# Reshaping a nanobody against a SWIM-type domain-containing protein

The starting design was a 125-residue nanobody that sat against a largely helical face of a SWIM-type domain-containing protein, held mainly by CDR1 and CDR3. All structures and binding effects here were inferred by computation, not observed.

Starting nanobody: DVQLVESGGGLVQPGGSLRLSCAASGFTFSRHYMGWFRQAPGKEREFIGAINDSGGTTYYADSEQGRFTISRDNSKNTLYLQMNSLRPEDTAVYYCAKILNGTPNLRFIELLAYWGQGTLVTVSS

Target: MSSSYIGKVDKARRYAEEPDRVYIHTMEASFTGNHNTYRVGYHDGEWRCECAFFATRGICSHIMALQRMLDEMLAGQAAQEEAAV

Modelled complex:
Amino acid sequence: MSSSYIGKVDKARRYAEEPDRVYIHTMEASFTGNHNTYRVGYHDGEWRCECAFFATRGICSHIMALQRMLDEMLAGQAAQEEAAV
Amino acid sequence: DVQLVESGGGLVQPGGSLRLSCAASGFTFSRHYMGWFRQAPGKEREFIGAINDSGGTTYYADSEQGRFTISRDNSKNTLYLQMNSLRPEDTAVYYCAKILNGTPNLRFIELLAYWGQGTLVTVSS
């Protein structure tokens, strides 16, 4: 019944619609695939995933899905802004 | 709803110049790297270059020969491609691309982009 909490809940609802207020520096998550669960990590534009495709190719469906989900909350281009060869 | 609308394409003579524009909406333009790609008839889509979120740094494909310049105006949510010294082999559909944040390096850029509908550039006598 506290009126101080009602105002905070209303603000939280507004904030939840404004993801560009959030900037993720570091994240670790469990990503459940079709048959396995994979640990996925992110640190200031650097990704890692324990799946075999990431180990071979440096990218994977789990990372790309998280990029689409989190988009504006992630840094732009990662620290690897080197020209393609 | 991400929307990218390219314009400024058309018919131009060899040696001519053309400036393409891309109007962006549905996302925070100033927080995203943007890129240009093209696809000639019967060929795979080809990376031209990208620009960072502030516009301070540009990246061009190794095959690019200094004829194209990418720029942006964050106050107008607009990406540009200035093309000079155009040749018949530059004939293609040119695509504006929003690059997903968190992209680990530019070699993955084609996997991690949203695309516009494209604008046709024809270079012919």

Numbering is sequential along each chain, not by an antibody scheme. The binder's His32 and Lys98 converged on target Asp71, while its Asn101 and Gly102 made backbone hydrogen bonds to target Gln67. Each design was compared with its parent, the best design up to that point.

## His32Tyr and Asn101Phe

Larger aromatics replaced His32, which hydrogen-bonded to target Asp71, and Asn101, which bonded to target Gln67, Asp71 and Leu74. Predicted binding worsened. No reliable pose emerged; phenylalanine's inability to make asparagine's side-chain hydrogen bonds may have contributed.

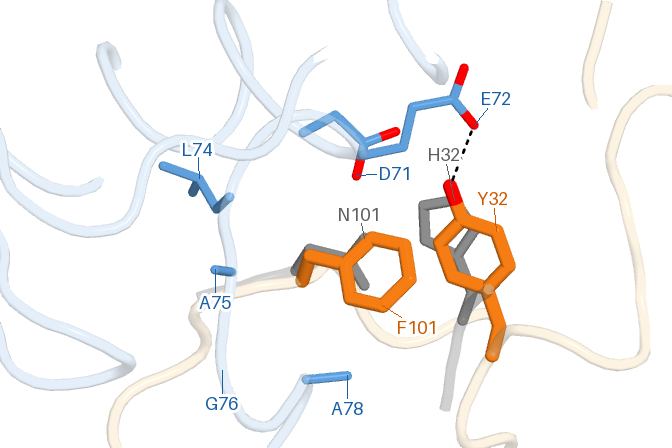
Asn101Phe and His32Tyr near target Asp71 and Leu74, with old side chains gray, new ones orange and target residues blue. In every panel, a dashed line is a polar contact in that particular model; the description keeps to bonds found in a majority of the models.

## His32Asn, Asn101Tyr and Arg107Asn

The same two partners of target Asp71 changed along with Arg107, which grazed target Arg57. This variant was predicted to bind far worse. Its placement was uncertain, perhaps because that polar network was disrupted.

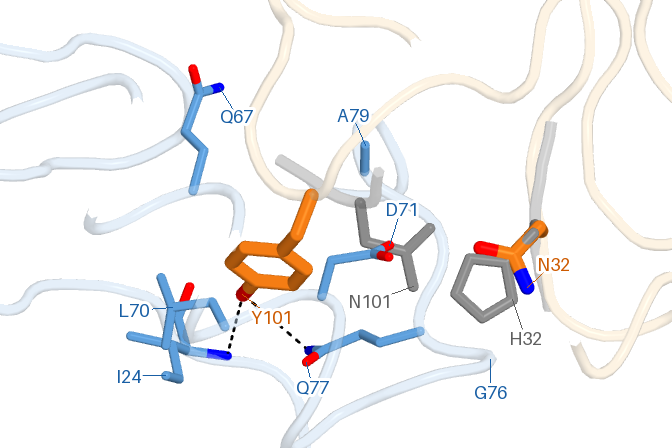
Asn101Tyr and His32Asn near target Gln67 and Asp71.

## Arg31Tyr and Gly102Tyr

Tyrosines replaced Arg31, which bonded to target Asp20, and Gly102, whose backbone bonded to target Trp47, Gln67 and Ala75. Compared with the parent, the pair was predicted to reduce affinity sharply. The complex could not be modelled reliably; the loop may have needed glycine's compactness or flexibility.

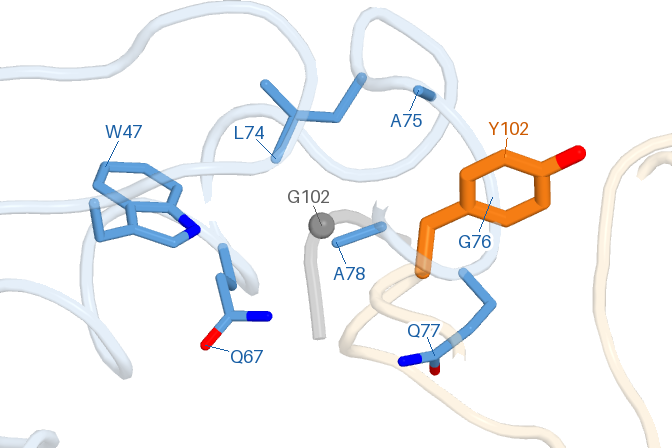
Gly102Tyr laid onto the parent's pose, near target Trp47 and Gln67.

## Asn101Tyr and Asn105Leu

Asn101 bonded to the target backbone, whereas Asn105 only brushed target Gln80. With both replaced, the binder was expected to bind far less avidly. It found no convincing pose, and losing the better-connected Asn101 seemed the likelier cause.

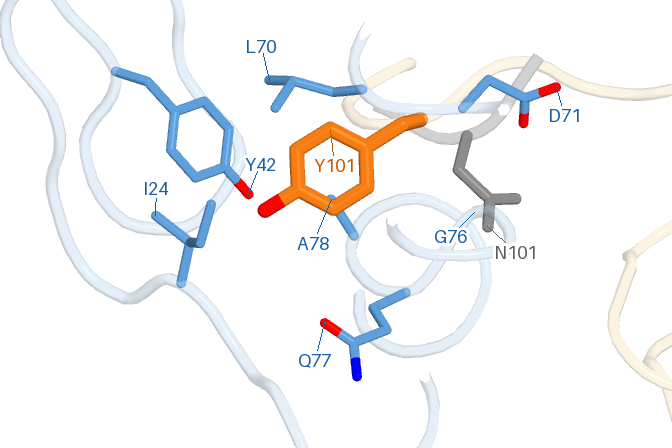
Asn101Tyr near target Leu70 and Asp71.

## Tyr33Val and Pro104Asn

Valine replaced Tyr33, which rested on target Gly76 and Gln77, and asparagine replaced Pro104, which skimmed target Gly45 and its surroundings. By the model's reckoning, this was a far stronger binder, and it became the parent.

Val33 still touched target Gln77. Asn104 made a backbone-to-backbone hydrogen bond with target Gly45 and also bonded to target Glu46. Proline lacks a backbone NH, so removing it plausibly allowed the loops to pair, although neither replacement was tested alone.

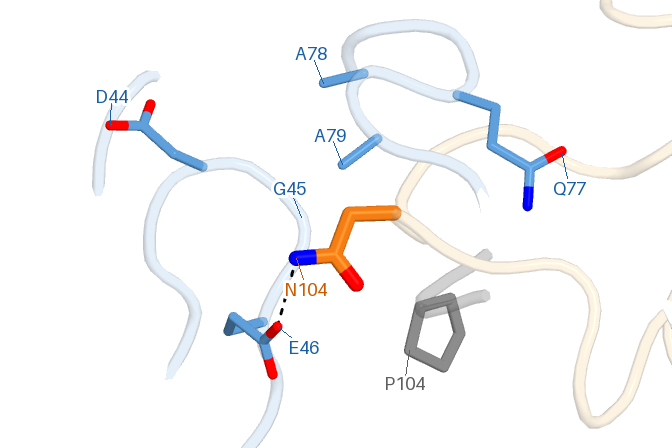
Pro104Asn near target Gly45 and Glu46, with the old binder laid onto the new pose.

## Leu100Lys and Ile109Leu

Lysine replaced Leu100, which lay against target Gln67, Arg68 and Asp71, and leucine replaced Ile109, which had no steady contact. The predicted binding outlook was strongly negative. No dependable pose resulted, but a positive charge beside target Arg68 may have been unfavorable.

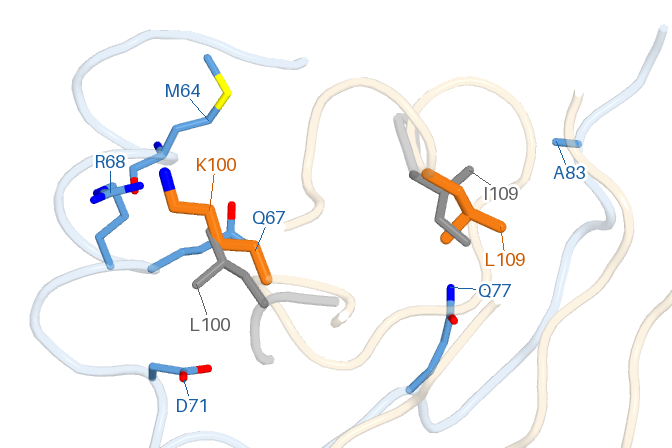
Leu100Lys and Ile109Leu laid onto the parent's pose, near target Arg68 and Asp71.

## Phe27Ile, Asn104Gly and Arg107Tyr

In the parent, Phe27 grazed target Glu72, Asn104 held target Gly45 and Glu46, and Arg107 bonded to the backbone of target Arg57. Computed binding with all three replaced worsened greatly.

Gly104 kept only its backbone bond, and neither Ile27 nor Tyr107 made steady contact. The pose shifted, and Thr28 and His32 lost their bonds to target Glu72 and Asp71, so the damage was probably spread across both loops.

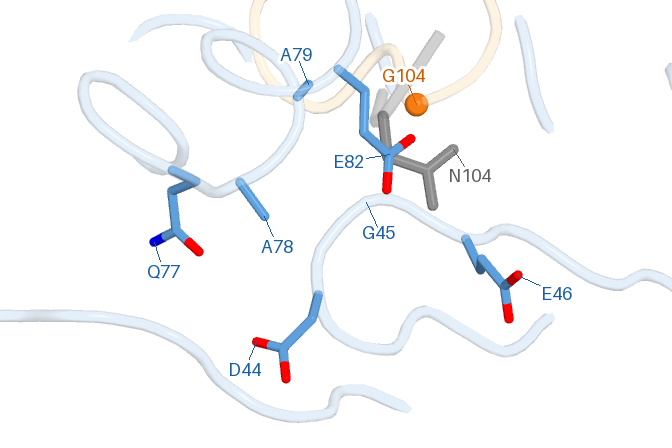
Asn104Gly near target Gly45 and Glu46.

## Asn104Thr and Leu106Pro

Threonine replaced Asn104, the partner of target Gly45 and Glu46, and proline replaced Leu106, which brushed target Glu81. This variant was predicted to bind much worse. Thr104 still bonded to target Gly45, but the backbone pairing and the bond to target Glu46 disappeared. Proline may also have constrained the loop.

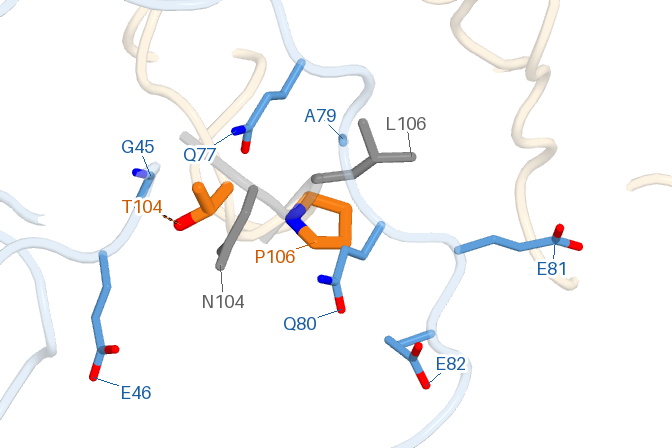
Asn104Thr and Leu106Pro near target Gly45, Glu46 and Glu81.

## Val33Asn, Asp53Ser and Leu100Tyr

Val33 touched target Gln77, Asp53 had no steady partner, and Leu100 lay against target Gln67, Arg68 and Asp71. Together, the replacements were predicted to enhance affinity, and all three were carried forward.

Tyr100 packed against target Arg68 and Asp71, while Asn33 and Ser53 made no steady contact. In the shifted pose, Arg31 reached target Ala75 and Asn101 lost its bond to target Leu74. An aromatic ring suits an arginine neighbor, making Tyr100 a plausible but unproven contributor.

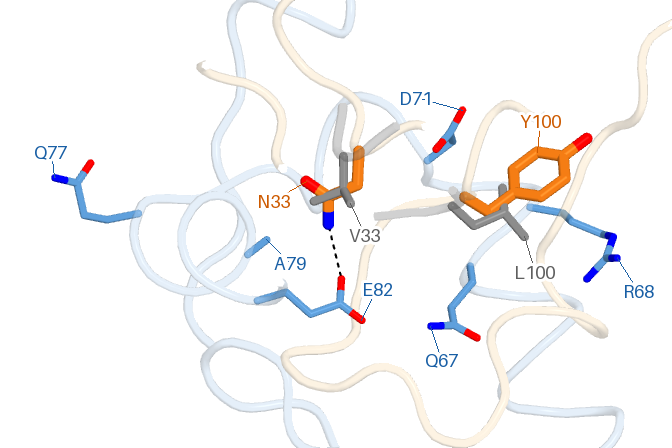
Leu100Tyr and Val33Asn near target Arg68, Asp71 and Gln77.

## Tyr100His, Thr103Tyr and Leu112Glu

Tyr100 covered target Arg68 and Asp71, Thr103 skimmed target Gly45 and Gln67, and Leu112 rested on target Met64 and Gln67. With these replaced, the binder was expected to bind far less avidly. It could not be placed with confidence; putting a carboxylate against methionine was one likely cost.

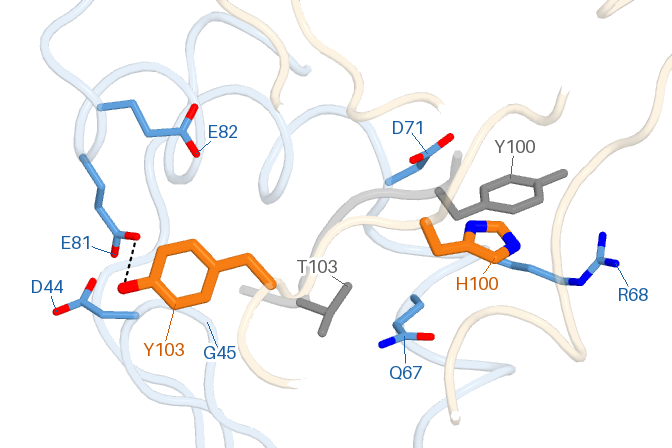
Thr103Tyr and Tyr100His near target Gly45, Arg68 and Asp71.

## Tyr100Arg and Gly102Ile

Arginine replaced the ring beside target Arg68, and isoleucine replaced the glycine bonded to target Trp47 and Gln67. The model rated this a far weaker binder. The pose was unresolved, leaving charge repulsion and crowding as possible explanations.

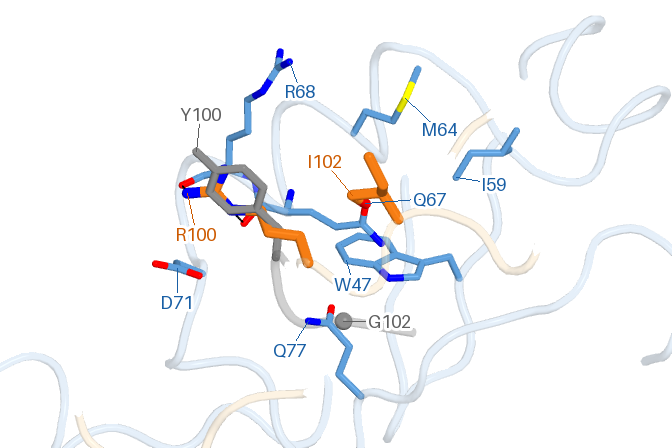
Tyr100Arg and Gly102Ile near target Trp47, Gln67 and Arg68.

## Asn101Tyr, Gly102Leu and Thr103Val

This design rewrote Asn101 and Gly102, which together bonded to target Trp47, Gln67 and Asp71, and the lightly engaged Thr103. The computed binding outlook was very poor. No trustworthy pose emerged, perhaps because bulkier side chains kept the backbone from approaching.

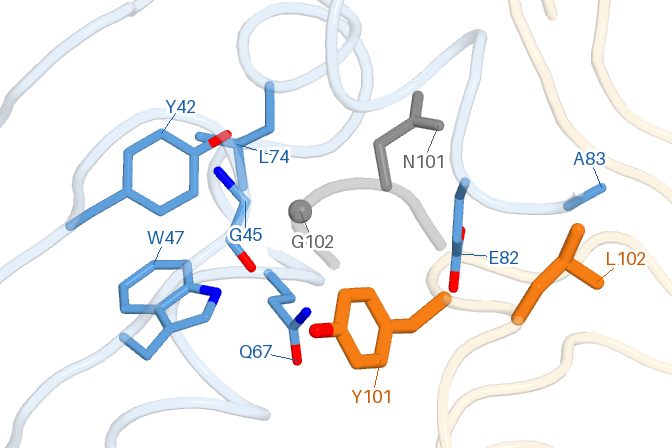
Asn101Tyr and Gly102Leu laid onto the parent's pose, near target Trp47, Gln67 and Leu74.

## Arg31Val and Asn101Trp

Valine replaced Arg31, now bonded to target Tyr23 and Glu72, and tryptophan replaced Asn101, bonded to target Gln67 and Asp71. Predicted binding fell steeply. The geometry remained uncertain, though both replacements probably sacrificed hydrogen bonds.

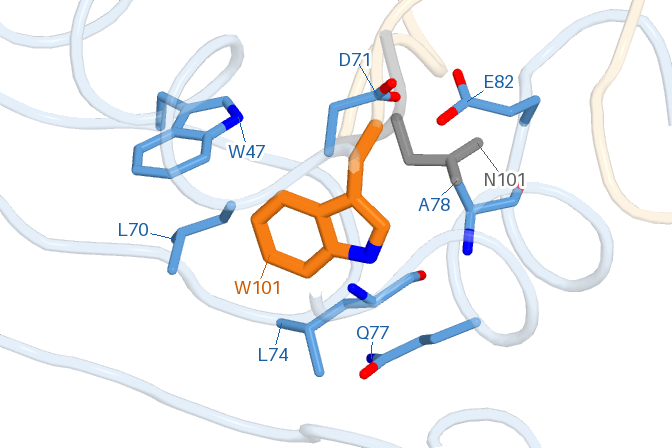
Asn101Trp near target Asp71 and Leu74.

## Gly102Tyr, Thr103Ser and Asn104Arg

Gly102 bonded to target Trp47 and Gln67, while Thr103 and, in this parent, Asn104 made only glancing contacts around target Gly45. The variant was predicted to bind far worse.

Arg104 gained a salt bridge to target Glu46, but Tyr102 and Ser103 scarcely reached the target, and Asn101 lost its bonds to target Gln67 and Asp71. The new charge pair apparently could not repay that loss.

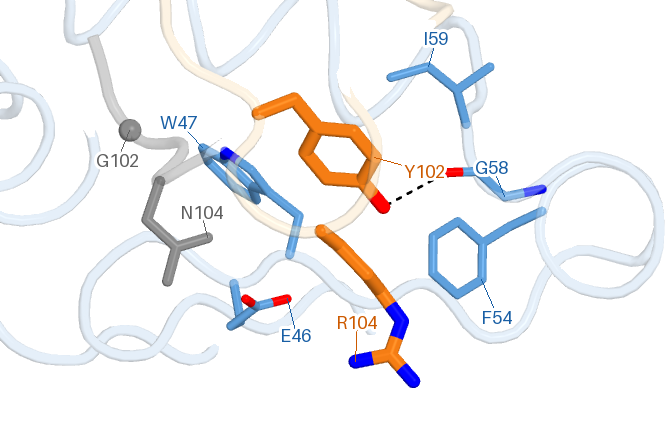
Gly102Tyr and Asn104Arg near target Glu46 and Trp47, with the old binder laid onto the new pose.

## Arg31Phe and Leu112Arg

Phenylalanine replaced Arg31, the partner of target Tyr23 and Glu72, and arginine replaced Leu112, which lay on target Met64 and Gln67. The pair was predicted to reduce affinity greatly. Without a credible pose, lost hydrogen bonds and a charge on a nonpolar contact were only suspects.

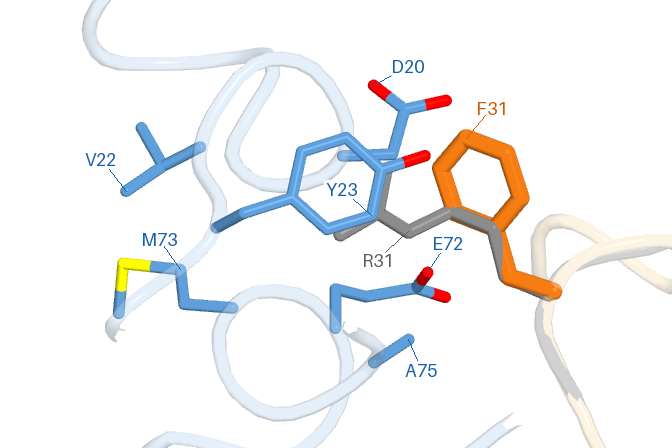
Arg31Phe laid onto the parent's pose, near target Asp20, Tyr23 and Glu72.

## Lys98Thr and Leu106Asp

Lys98 formed a salt bridge with target Asp71, whereas Leu106 merely brushed target Val85. With both replaced, the binder was expected to bind much less avidly. Its position was ill defined, but losing the salt bridge offered the simplest explanation.

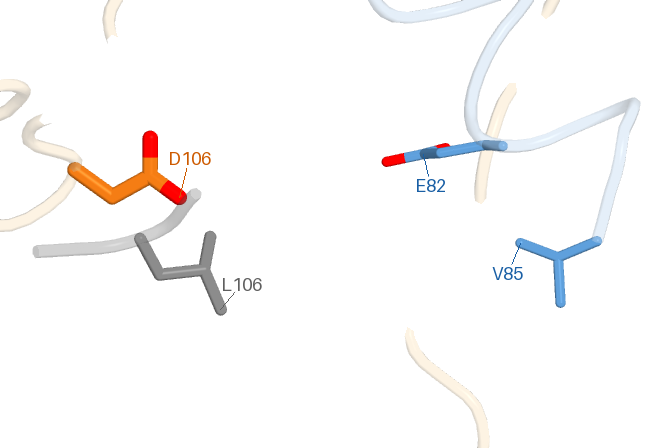
Leu106Asp near target Glu82 and Val85.

## Asn33Ser and Phe108Met

Serine replaced the unengaged Asn33, and methionine replaced Phe108, which sat on target Gly58 and Ile59. By the model's reckoning, this was a much weaker binder.

Ser33 grazed target Gln77 and Ala78, while Met108 touched target Ile59 and Ile63 but not Gly58. The pose shifted, and Leu111 lost its backbone bond to target Arg68. A flat ring may have seated the loop better than a flexible chain.

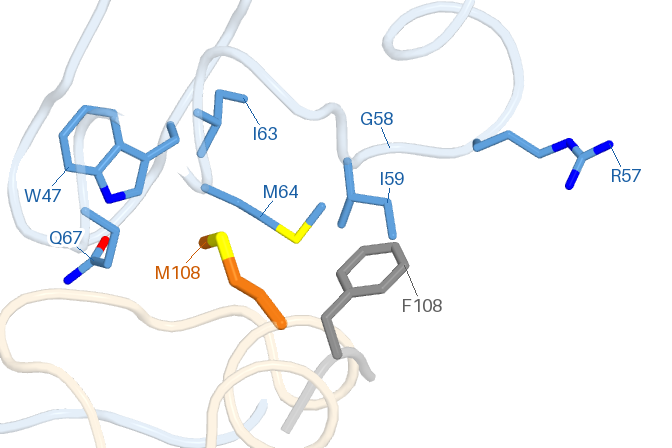
Phe108Met near target Gly58, Ile59 and Ile63.

## Arg31Glu, Asn33Arg and Asn101Asp

Arg31 lay among target Asp20, Tyr23 and Glu72, Asn33 had no steady contact, and Asn101 bonded to target Gln67 and Asp71. The predicted outlook for these charge changes was strongly negative. No pose was dependable, but the new carboxylates may have been repelled by their acidic neighbors.

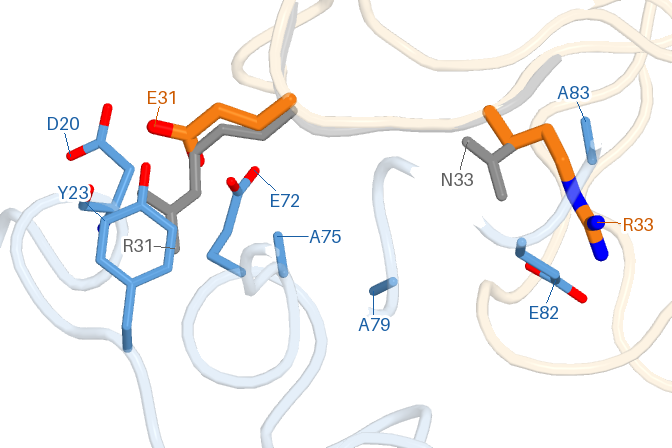
Arg31Glu and Asn33Arg laid onto the parent's pose, near target Asp20, Glu72 and Glu82.

## Thr28Lys and Gly102Gln

Lysine replaced Thr28, which bonded to target Asp20 and Glu72, and glutamine replaced Gly102, the partner of target Trp47 and Gln67. Modelled binding worsened greatly.

Lys28 formed a salt bridge with target Asp20, and Gln102 touched target Trp47 and bonded to target Gln67. However, the pose shifted, and His32 and the Asn101 backbone lost their bonds to target Asp71, which probably outweighed the gains.

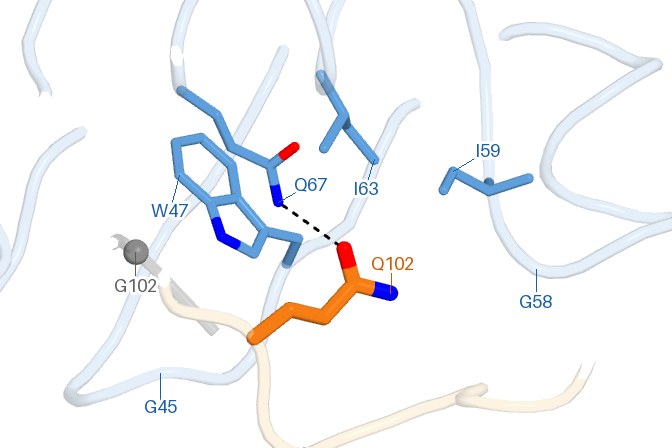
Gly102Gln near target Trp47 and Gln67, with the old binder laid onto the new pose.

## Tyr33Asn, Asp53Ser, Leu100Tyr and Pro104Asn

The best design carried these four changes from the start. It was predicted to bind far better than the starting nanobody, with moderate confidence in the modelled interface.

Final nanobody: DVQLVESGGGLVQPGGSLRLSCAASGFTFSRHNMGWFRQAPGKEREFIGAINSSGGTTYYADSEQGRFTISRDNSKNTLYLQMNSLRPEDTAVYYCAKIYNGTNNLRFIELLAYWGQGTLVTVSS

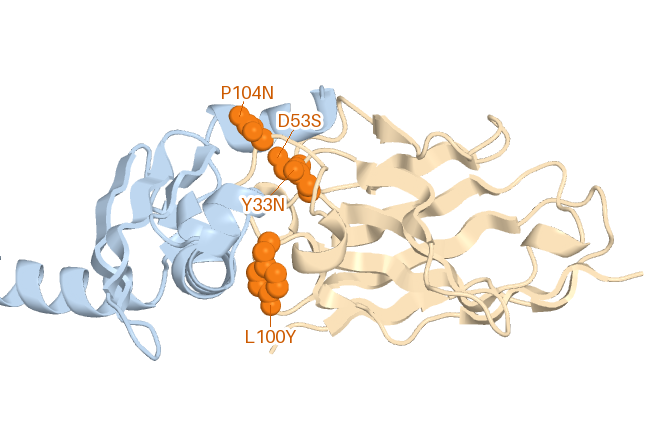
The final complex, with the target pale blue, the binder pale orange and the side chains that differ from the start as orange spheres.

The predictions favored a polar core around target Gln67 and Asp71, supplied by the binder's positive Lys98, hydrogen-bonding His32, small neutral Asn101 and compact Gly102. Around it, they favored Tyr100 against target Arg68, the Phe108 ring over target Gly58 and Ile59, and nonpolar Leu111 and Leu112 on target Met64. Thr28 and Arg31 supplied hydrogen bonds at the acidic patch of target Asp20 and Glu72. Asparagine was the favored residue at binder position 104, although its contacts faded in the final pose.

Because replacements always came in groups, these preferences remained inferences. The predictions argued against bulk at binder positions 101 and 102, positive charge at 100, either charge at 112, and giving up Arg31 or Lys98. Even designs that gained a salt bridge fared poorly when they lost hydrogen bonds to target Asp71.